# Fitting a minibinder to the CapF C-terminal domain

A phenylalanine lies on a strand of the target, an aromatic ring in a patch rich in charged and polar side chains. The target is a protein from Gammaproteobacteria containing the C-terminal domain of the capsular polysaccharide assembling protein CapF, and its partner is a 90-residue minibinder.

Target sequence: MSNKELVRIKKFDVVGHDERGLTAEFSLPRKQAEFVFLTRKEKSVSGNTYHEGKNTATNPKVFVLLSGDITFSYRKIGTTEKYSEFIQAPAVIEVSPHVTHKVEALCDFILLECNSIKDIQNDRIREEV

Starting binder sequence: HERMRRLEAEKRAIIYRLGKVGKGLRDEGLNELANLVINIIQSETPEAAQAVLQKAVAKLAKESGARVEELKRRLEVAAEDFMAVLAAMQ

A model of the two together, with the target as the first chain:
Amino acid sequence: MSNKELVRIKKFDVVGHDERGLTAEFSLPRKQAEFVFLTRKEKSVSGNTYHEGKNTATNPKVFVLLSGDITFSYRKIGTTEKYSEFIQAPAVIEVSPHVTHKVEALCDFILLECNSIKDIQNDRIREEV
Amino acid sequence: HERMRRLEAEKRAIIYRLGKVGKGLRDEGLNELANLVINIIQSETPEAAQAVLQKAVAKLAKESGARVEELKRRLEVAAEDFMAVLAAMQ
């Protein structure tokens, strides 16, 4: 069902909630200055890629789900056991090296990749979950 | 080629519907049931999907509420469609 050695999902820490909205804190496993912002439409499928941890941005790879709901599916390279989780924003998603993963949109969603485009282009390999 | 592409697209649409049911079950605090929906989605044969559906329906019969009844109905329809698509792809 899930495997915390492969993927770790951390909810934000809510510090305030009133009629105007929500205030919450979250942290990353490292300091960084570069992010990739993306939006995806409901029903879309993204990913089917893994990383080898060649740089700090891919060990682990980190996503921040800012809005929306997804099914996040993953598998360790070289094995056959598949895992899937329903994830509701907001959440931090950490993916270990050698774990192929995909995102299926249950509604429109907004995601940050906690890396530069260049970091991912240098460490991204296609393999279906 | 064209038939399989259509069936794969149909399967993806049904998986989306199952995902919405699973999310709804999780929102109701029915985490074990939401996990069974994931198992249906991961099934590769109609027989495997049917076995999981039977477990899910049995557990849902012990739950009450209008929202739960709606999720049960949607689950049964989507899972039956899923089994039909899996059978057609064999």
């Amino acid at each position: 069902m899930s495997n915390k050695e492969l993927v770790r999902i951390k909810k934000f820490d809510v510090v305030g909630h009133d009629e105007r909205g929500l205030t919450a804190e979250f942290s990353l496993p490292r300091k960084q200055a570069e992010f990739v912002f993306l939006t995806r439409k409901e029903k879309s499928v993204s990913g089917n890629t893994y990383h080898e941890g060649k740089n700090t941005a891919t060990n682990p790879k980190v996503f921040v789900l800012l809005s929306g709901d997804i099914t996040f599916s993953y598998r360790k390279i070289g094995t056959t056991e598949k895992y899937s989780e329903f994830i509701q924003a907001p959440a931090v998603i950490e993916v270990s090296p050698h774990v192929t993963h995909k995102v299926e949109a249950l509604c429109d969603f907004i995601l940050l990749e906690c890396n530069s485009i260049k970091d991912i282009q240098n460490d991204r390999i296609r393999e279906e979950v | 080629h064209e038939r399989m592409r259509r069936l794969e697209a149909e399967k993806r649409a049904i998986i989306y519907r199952l995902g919405k049911v699973g999310k709804g079950l999780r929102d109701e605090g029915l985490n074990e049931l939401a996990n069974l929906v994931i198992n249906i989605i991961q099934s590769e044969t109609p027989e495997a999907a049917q076995a999981v559906l039977q477990k899910a329906v049995a557990k849902l019969a012990k739950e009450s509420g209008a929202r739960v009844e709606e999720l049960k109905r949607r689950l049964e329809v989507a899972a039956e469609d899923f089994m039909a698509v899996l059978a057609a792809m064999q």

Nothing here is measured in a laboratory: structures and outcomes alike are computed. Each design is made from the best design so far and compared with it.

## 1. Tyrosine 16 to tryptophan

Carrying tyrosine 16 to tryptophan in helix 1, the binder is predicted to bind better than the starting design, which cannot be placed reliably on the target. Trp16 rests against target Lys43 and Leu106 and hydrogen-bonds to the backbone of Ala105 and Leu106. The indole probably suits this spot because it combines a broad nonpolar face with a hydrogen bond donor. The change is kept.

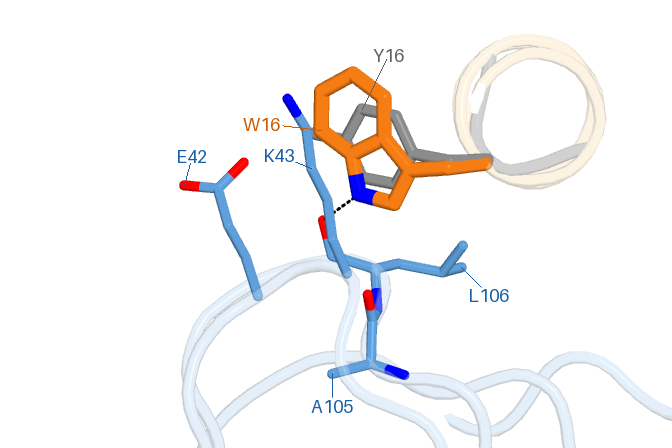
Tyrosine 16 to tryptophan beside target Glu42, Lys43, Ala105 and Leu106, with the old side chain gray, the new one orange and target residues blue. Here and below, any dashes link polar atoms that lie close in one sampled model; some don't hold up in repeat predictions, and the text doesn't count them.

## 2. Glycine 19 to leucine

The takeaway for glycine 19 to leucine is that predicted binding deteriorates sharply. Gly19, in helix 1, only grazes target Phe86 and Leu106, and with leucine the binder has no dependable placement. Glycine may leave the clearance the helix needs to approach the target, and it stays.

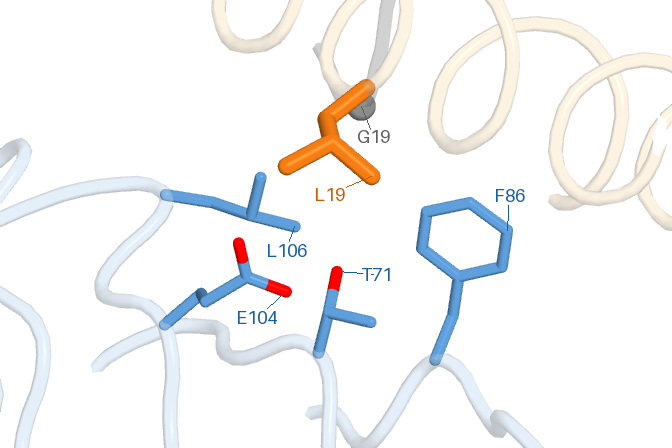
Glycine 19 to leucine, with target Thr71, Phe86, Glu104 and Leu106.

## 3. Glutamine 42 to histidine

Changing glutamine 42 to histidine on the binder sends predicted binding up. From helix 2, glutamine hydrogen-bonds to the backbone of target Lys82. Histidine instead lies against Lys82 and Tyr83 and hydrogen-bonds to Ser84, so its ring seems to add packing while remaining a polar partner. Binder Trp16 also gains contact with target Glu42. The histidine is carried forward.

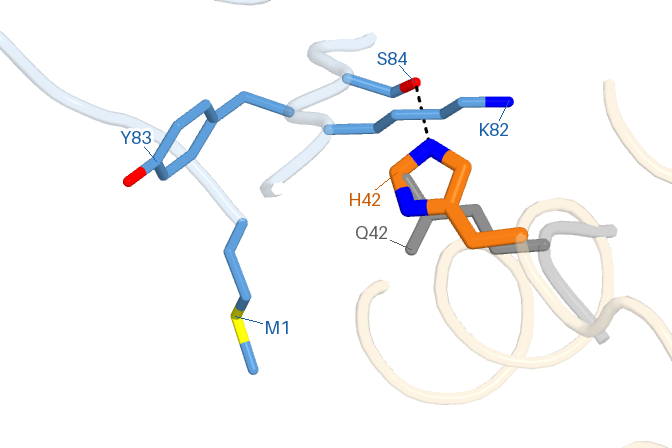
Glutamine 42 to histidine, with target Met1, Lys82, Tyr83 and Ser84.

## 4. Glycine 19 to arginine, arginine 26 to asparagine

By the model's reckoning, the variant with glycine 19 to arginine and arginine 26 to asparagine is a far weaker binder. Both original helix 1 residues brush target Phe86, and Gly19 also skims Thr71 and Leu106. The variant's position is uncertain. Crowding at binder position 19 would agree with design 2, but the changes cannot be separated. Neither is kept.

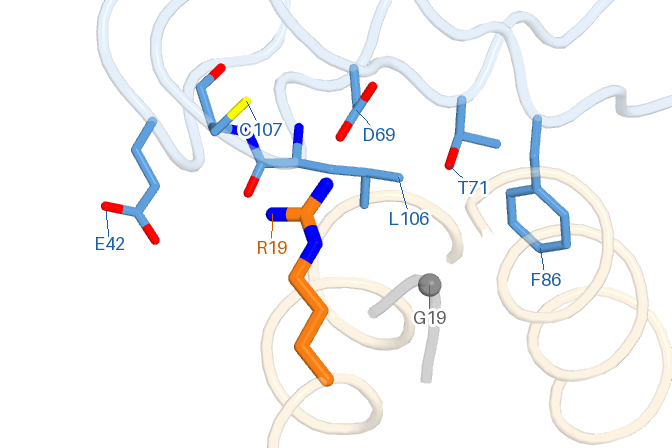
Glycine 19 to arginine, laid onto the earlier design's pose, near target Asp69, Thr71, Phe86 and Leu106.

## 5. Lysine 23 to glutamine

For binding to the target, lysine 23 to glutamine is predicted to be very harmful. Lys23, in helix 1, lies along target Asp69, Gln88 and Leu106 and forms a salt bridge with Asp69. Glutamine is shorter and uncharged, which probably explains why no convincing complex emerges. Lysine stays.

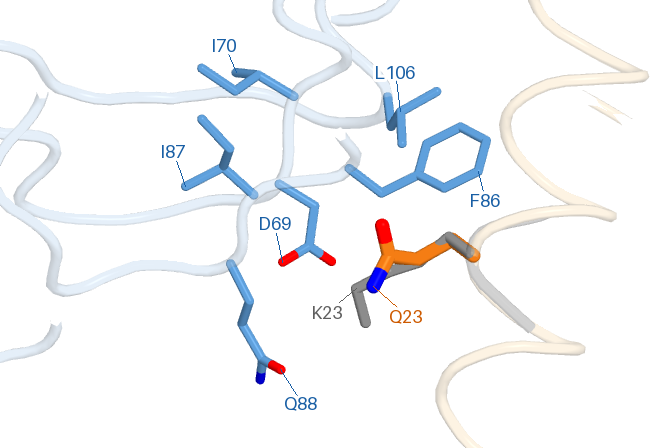
Lysine 23 to glutamine, laid onto the earlier design's pose, near target Asp69, Phe86, Gln88 and Leu106.

## 6. Arginine 12 to isoleucine

Carrying arginine 12 to isoleucine, the binder is expected to bind far worse than the best design so far. Arg12, in helix 1, makes only glancing contact with target Val45, yet the variant cannot be positioned reliably. So faint a contact does not explain the loss. The change is dropped.

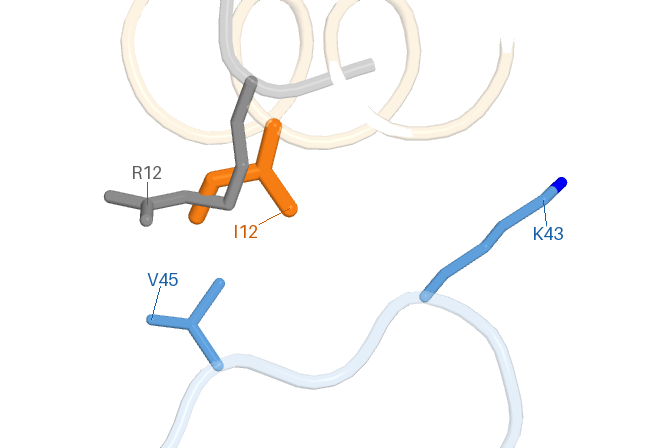
Arginine 12 to isoleucine, with target Lys43 and Val45.

## 7. Arginine 12 to glutamine, alanine 13 to glutamate

The takeaway for arginine 12 to glutamine with alanine 13 to glutamate is that computed binding improves. Gln12 settles against target Val45 and hydrogen-bonds to Glu104. Next to it in helix 1, where alanine has no lasting contact, Glu13 meets target Lys43 in a salt bridge.

Elsewhere, binder Lys20 gains a salt bridge to target Glu42 and binder Lys23 a hydrogen bond to target Gln88, while Trp16 loses its bond to the target's Ala105 backbone. Better polar pairing is a plausible cause, though this comparison cannot divide the credit. Both changes are kept.

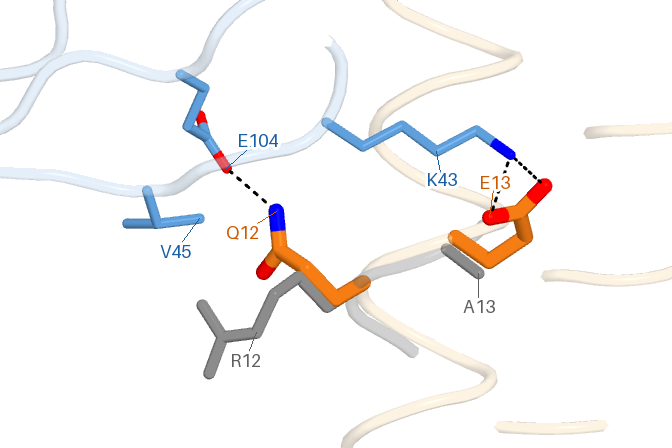
Arginine 12 to glutamine and alanine 13 to glutamate, with target Lys43, Val45 and Glu104.

## 8. Tryptophan 16 to arginine, glycine 22 to alanine, arginine 26 to glutamate

Changing tryptophan 16 to arginine, glycine 22 to alanine and arginine 26 to glutamate, all in helix 1, sends predicted binding far down. The complex becomes ill defined. Gly22 and Arg26 only skim target Phe86, whereas Trp16 engages target Glu42, Lys43 and Leu106, making its loss the likeliest cause, though not an isolated one. All three are discarded.

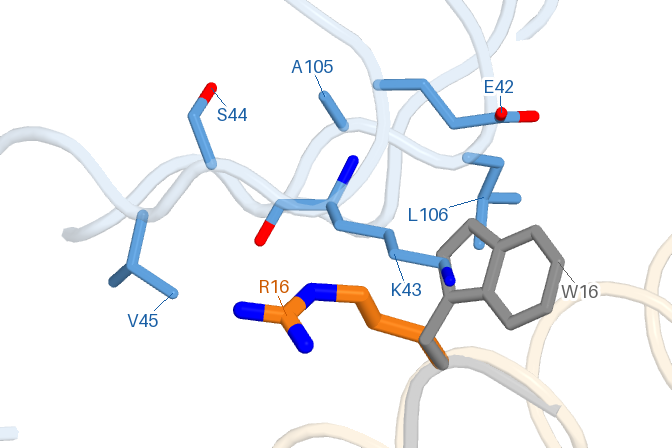
Tryptophan 16 to arginine, laid onto the earlier design's pose, near target Glu42, Lys43, Ala105 and Leu106.

## 9. Asparagine 35 to glutamine

By the model's reckoning, the asparagine 35 to glutamine variant binds about as well as the best design so far. Either helix 2 side chain touches target Met1, and the longer glutamine adds a hydrogen bond to its backbone. Binder Lys23 gains contact with target Phe86, but binder Lys20 loses its salt bridge to target Glu42. These differences may cancel. Asparagine stays.

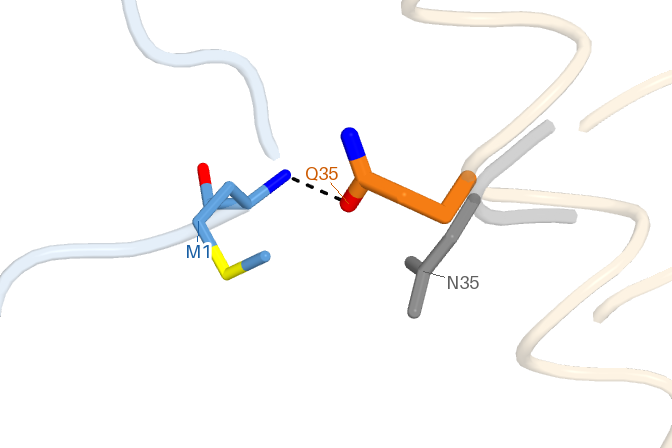
Asparagine 35 to glutamine, with target Met1.

## 10. Tryptophan 16 to arginine

For predicted binding, tryptophan 16 to arginine alone is very harmful. Tryptophan packs against target Glu42, Lys43 and Leu106 and bonds to the Leu106 backbone, while arginine yields no trustworthy arrangement. Since tyrosine also fares worse here, the site appears to favor the particular shape and donor geometry of an indole. Trp16 is retained.

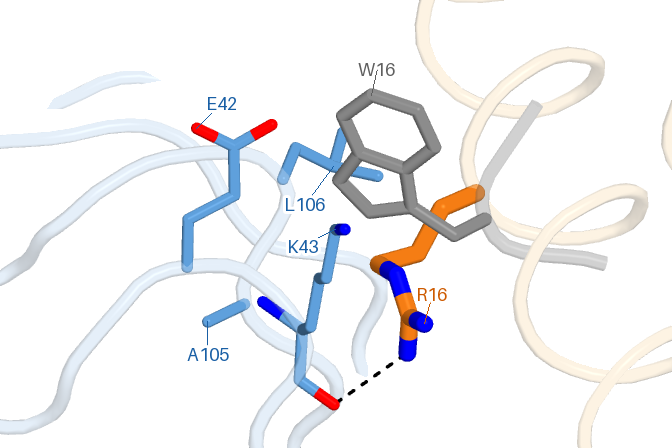
Tryptophan 16 to arginine, with target Glu42, Lys43, Ala105 and Leu106.

## 11. Arginine 26 to glutamine

Carrying arginine 26 to glutamine, the binder is predicted to bind better. Arginine hardly meets target Phe86, but glutamine hydrogen-bonds to its backbone, and an amide is plausibly a good match for an accessible strand backbone. Binder Ala34 also gains contact with that phenylalanine, although binder Lys20 loses its salt bridge to target Glu42 and binder Asn35 its packing against target Met1. The change is kept.

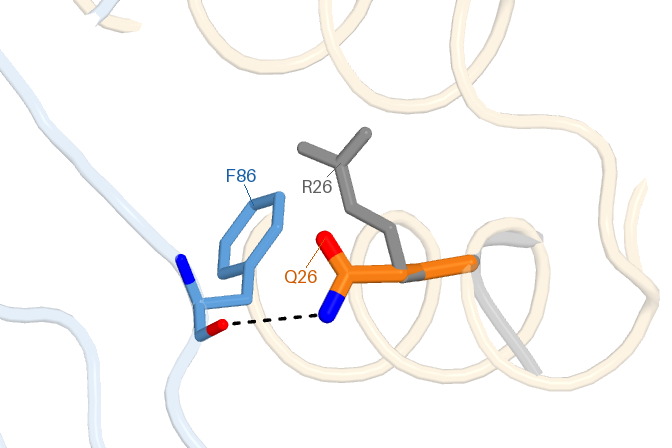
Arginine 26 to glutamine, with target Phe86.

## 12. Glutamate 13 to tryptophan

The takeaway for glutamate 13 to tryptophan is that modelled binding deteriorates. Tryptophan still leans on target Lys43 but cannot form the salt bridge. On this comparison alone, either lost charge or added bulk could be responsible. Glutamate stays.

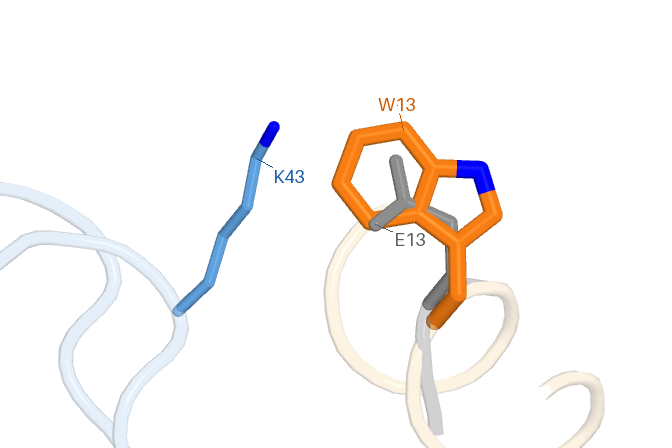
Glutamate 13 to tryptophan, with target Lys43.

## 13. Glutamate 13 to alanine

Changing glutamate 13 to alanine leaves predicted binding about flat. Alanine gives up both the packing and the salt bridge with target Lys43, so these seem dispensable. That points to bulk as the trouble in design 12, and hints that binder Gln12 matters more in design 7. The best design so far keeps Glu13.

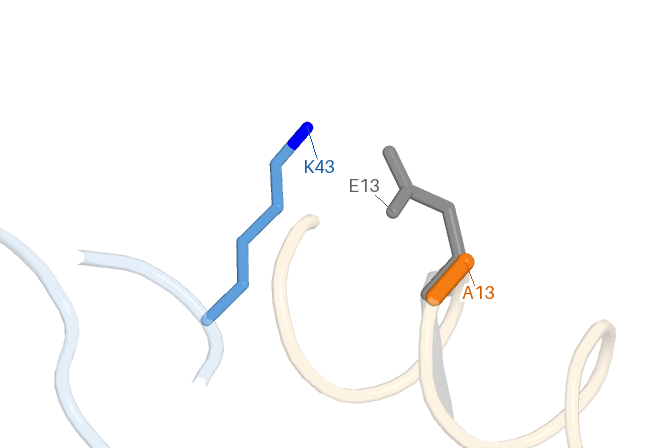
Glutamate 13 to alanine, with target Lys43.

## 14. Histidine 1 to serine, asparagine 35 to glutamine, isoleucine 41 to methionine

By the model's reckoning, the variant with histidine 1 to serine, asparagine 35 to glutamine and isoleucine 41 to methionine is a stronger binder. Binder position 1, in a loop, has no persistent target contact either way. Gln35 turns a faint touch on target Met1 into packing and a backbone hydrogen bond. In helix 2, Met41 reaches target Phe86, which isoleucine does not, while binder Ala34 loses its packing there.

Flexible, sulfur-bearing methionine often suits aromatic rings, and Gln35 alone makes little difference in design 9, so Met41 is a plausible but unproven contributor. All three changes go forward.

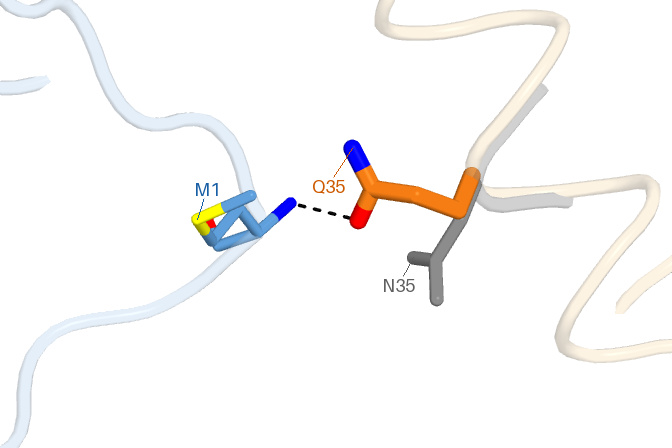
Asparagine 35 to glutamine, beside target Met1.

## 15. Tryptophan 16 to arginine, glutamine 35 to asparagine

For binding to the target, tryptophan 16 to arginine with glutamine 35 to asparagine is predicted to be very harmful. Arg16 trades the indole's packing and backbone bonds for a salt bridge with target Glu42. Asn35 keeps the hydrogen bond to target Met1 but not the packing.

The binder shifts, so that its Glu8 pairs with target Lys43 and its Gln12 engages target Glu42, while its Glu13 leaves Lys43 and its Lys20 loses a bond to the target's Leu106 backbone. As design 10 suggests, the missing indole is probably the main cost. Neither change is kept.

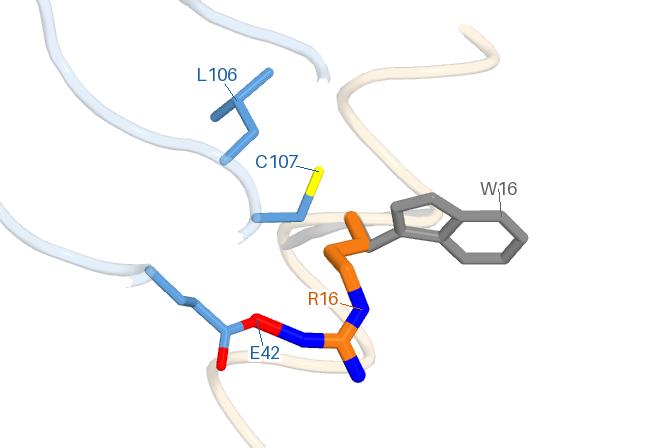
Tryptophan 16 to arginine, with the old binder laid onto the new pose, near target Glu42, Leu106 and Cys107.

## 16. Glutamate 13 to tyrosine, aspartate 27 to leucine, alanine 34 to tyrosine

Carrying glutamate 13 to tyrosine, aspartate 27 to leucine and alanine 34 to tyrosine, the binder is expected to bind far worse. Beforehand, Glu13 pairs with target Lys43, Asp27 in helix 1 brushes target Gln88, and Ala34 in helix 2 grazes target Phe86. Afterward there is no reliable placement. Added bulk may crowd the interface, but no single change can be blamed. All are dropped.

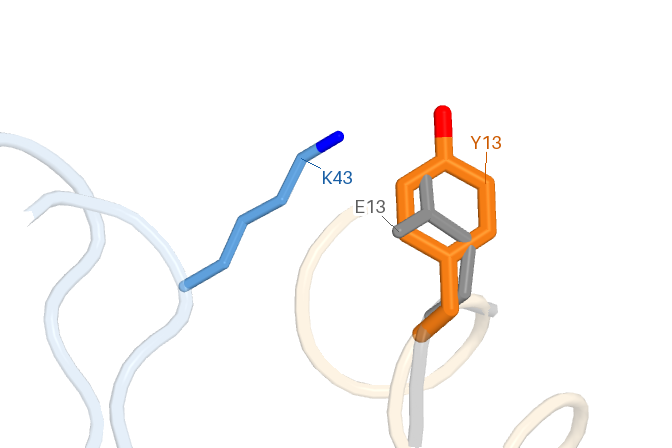
Glutamate 13 to tyrosine, laid onto the earlier design's pose, near target Lys43.

## What this target wants from a binder

Design 14 is the best overall, with a confidently modelled interface and far better predicted binding than the start. It carries Ser1, Gln12, Glu13, Trp16, Gln26, Gln35, Met41 and His42.

Final binder sequence: SERMRRLEAEKQEIIWRLGKVGKGLQDEGLNELAQLVINIMHSETPEAAQAVLQKAVAKLAKESGARVEELKRRLEVAAEDFMAVLAAMQ

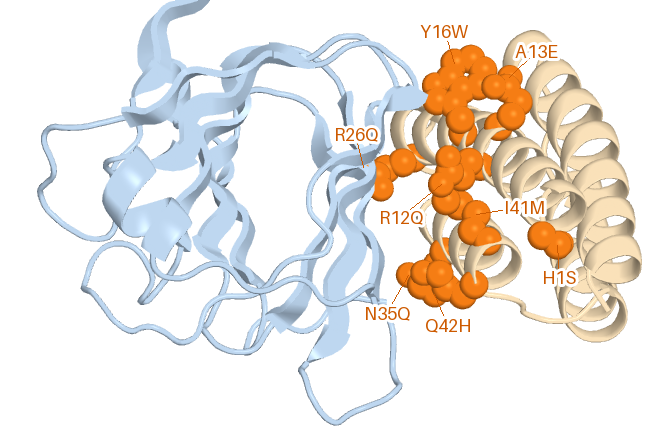
The whole final complex, with the target pale blue, the binder pale orange and side chains that differ from the start as orange spheres.

On binder helix 1, the predictions favor tryptophan at 16, covering target Glu42, Lys43 and Leu106 and bonding to nearby backbone, and lysine at 23, pairing with target Asp69. They also favor glutamine at 26, for the backbone of target Phe86, and glycine at 19, probably for clearance. Glutamine appears useful at 12, although it is not among the main final contacts. Position 13 accepts glutamate or alanine.

On helix 2, they favor histidine at 42 against target Lys82, Tyr83 and Ser84. Binder Met41 on target Phe86 and binder Gln35 on target Met1 belong to a favored combination, without individual proof of benefit. Binder Lys20 contacts target Leu106, and binder Ile38 contacts target Ser84 and Phe86, but neither is varied here.

The predictions disfavor arginine or tyrosine at binder position 16, glutamine at 23, isoleucine at 12, large side chains at 19 and bulky aromatics at 13. A salt bridge alone is a poor guide: the one from Lys23 appears important, the one from Glu13 seems optional, and the one from Arg16 does not make up for the indole.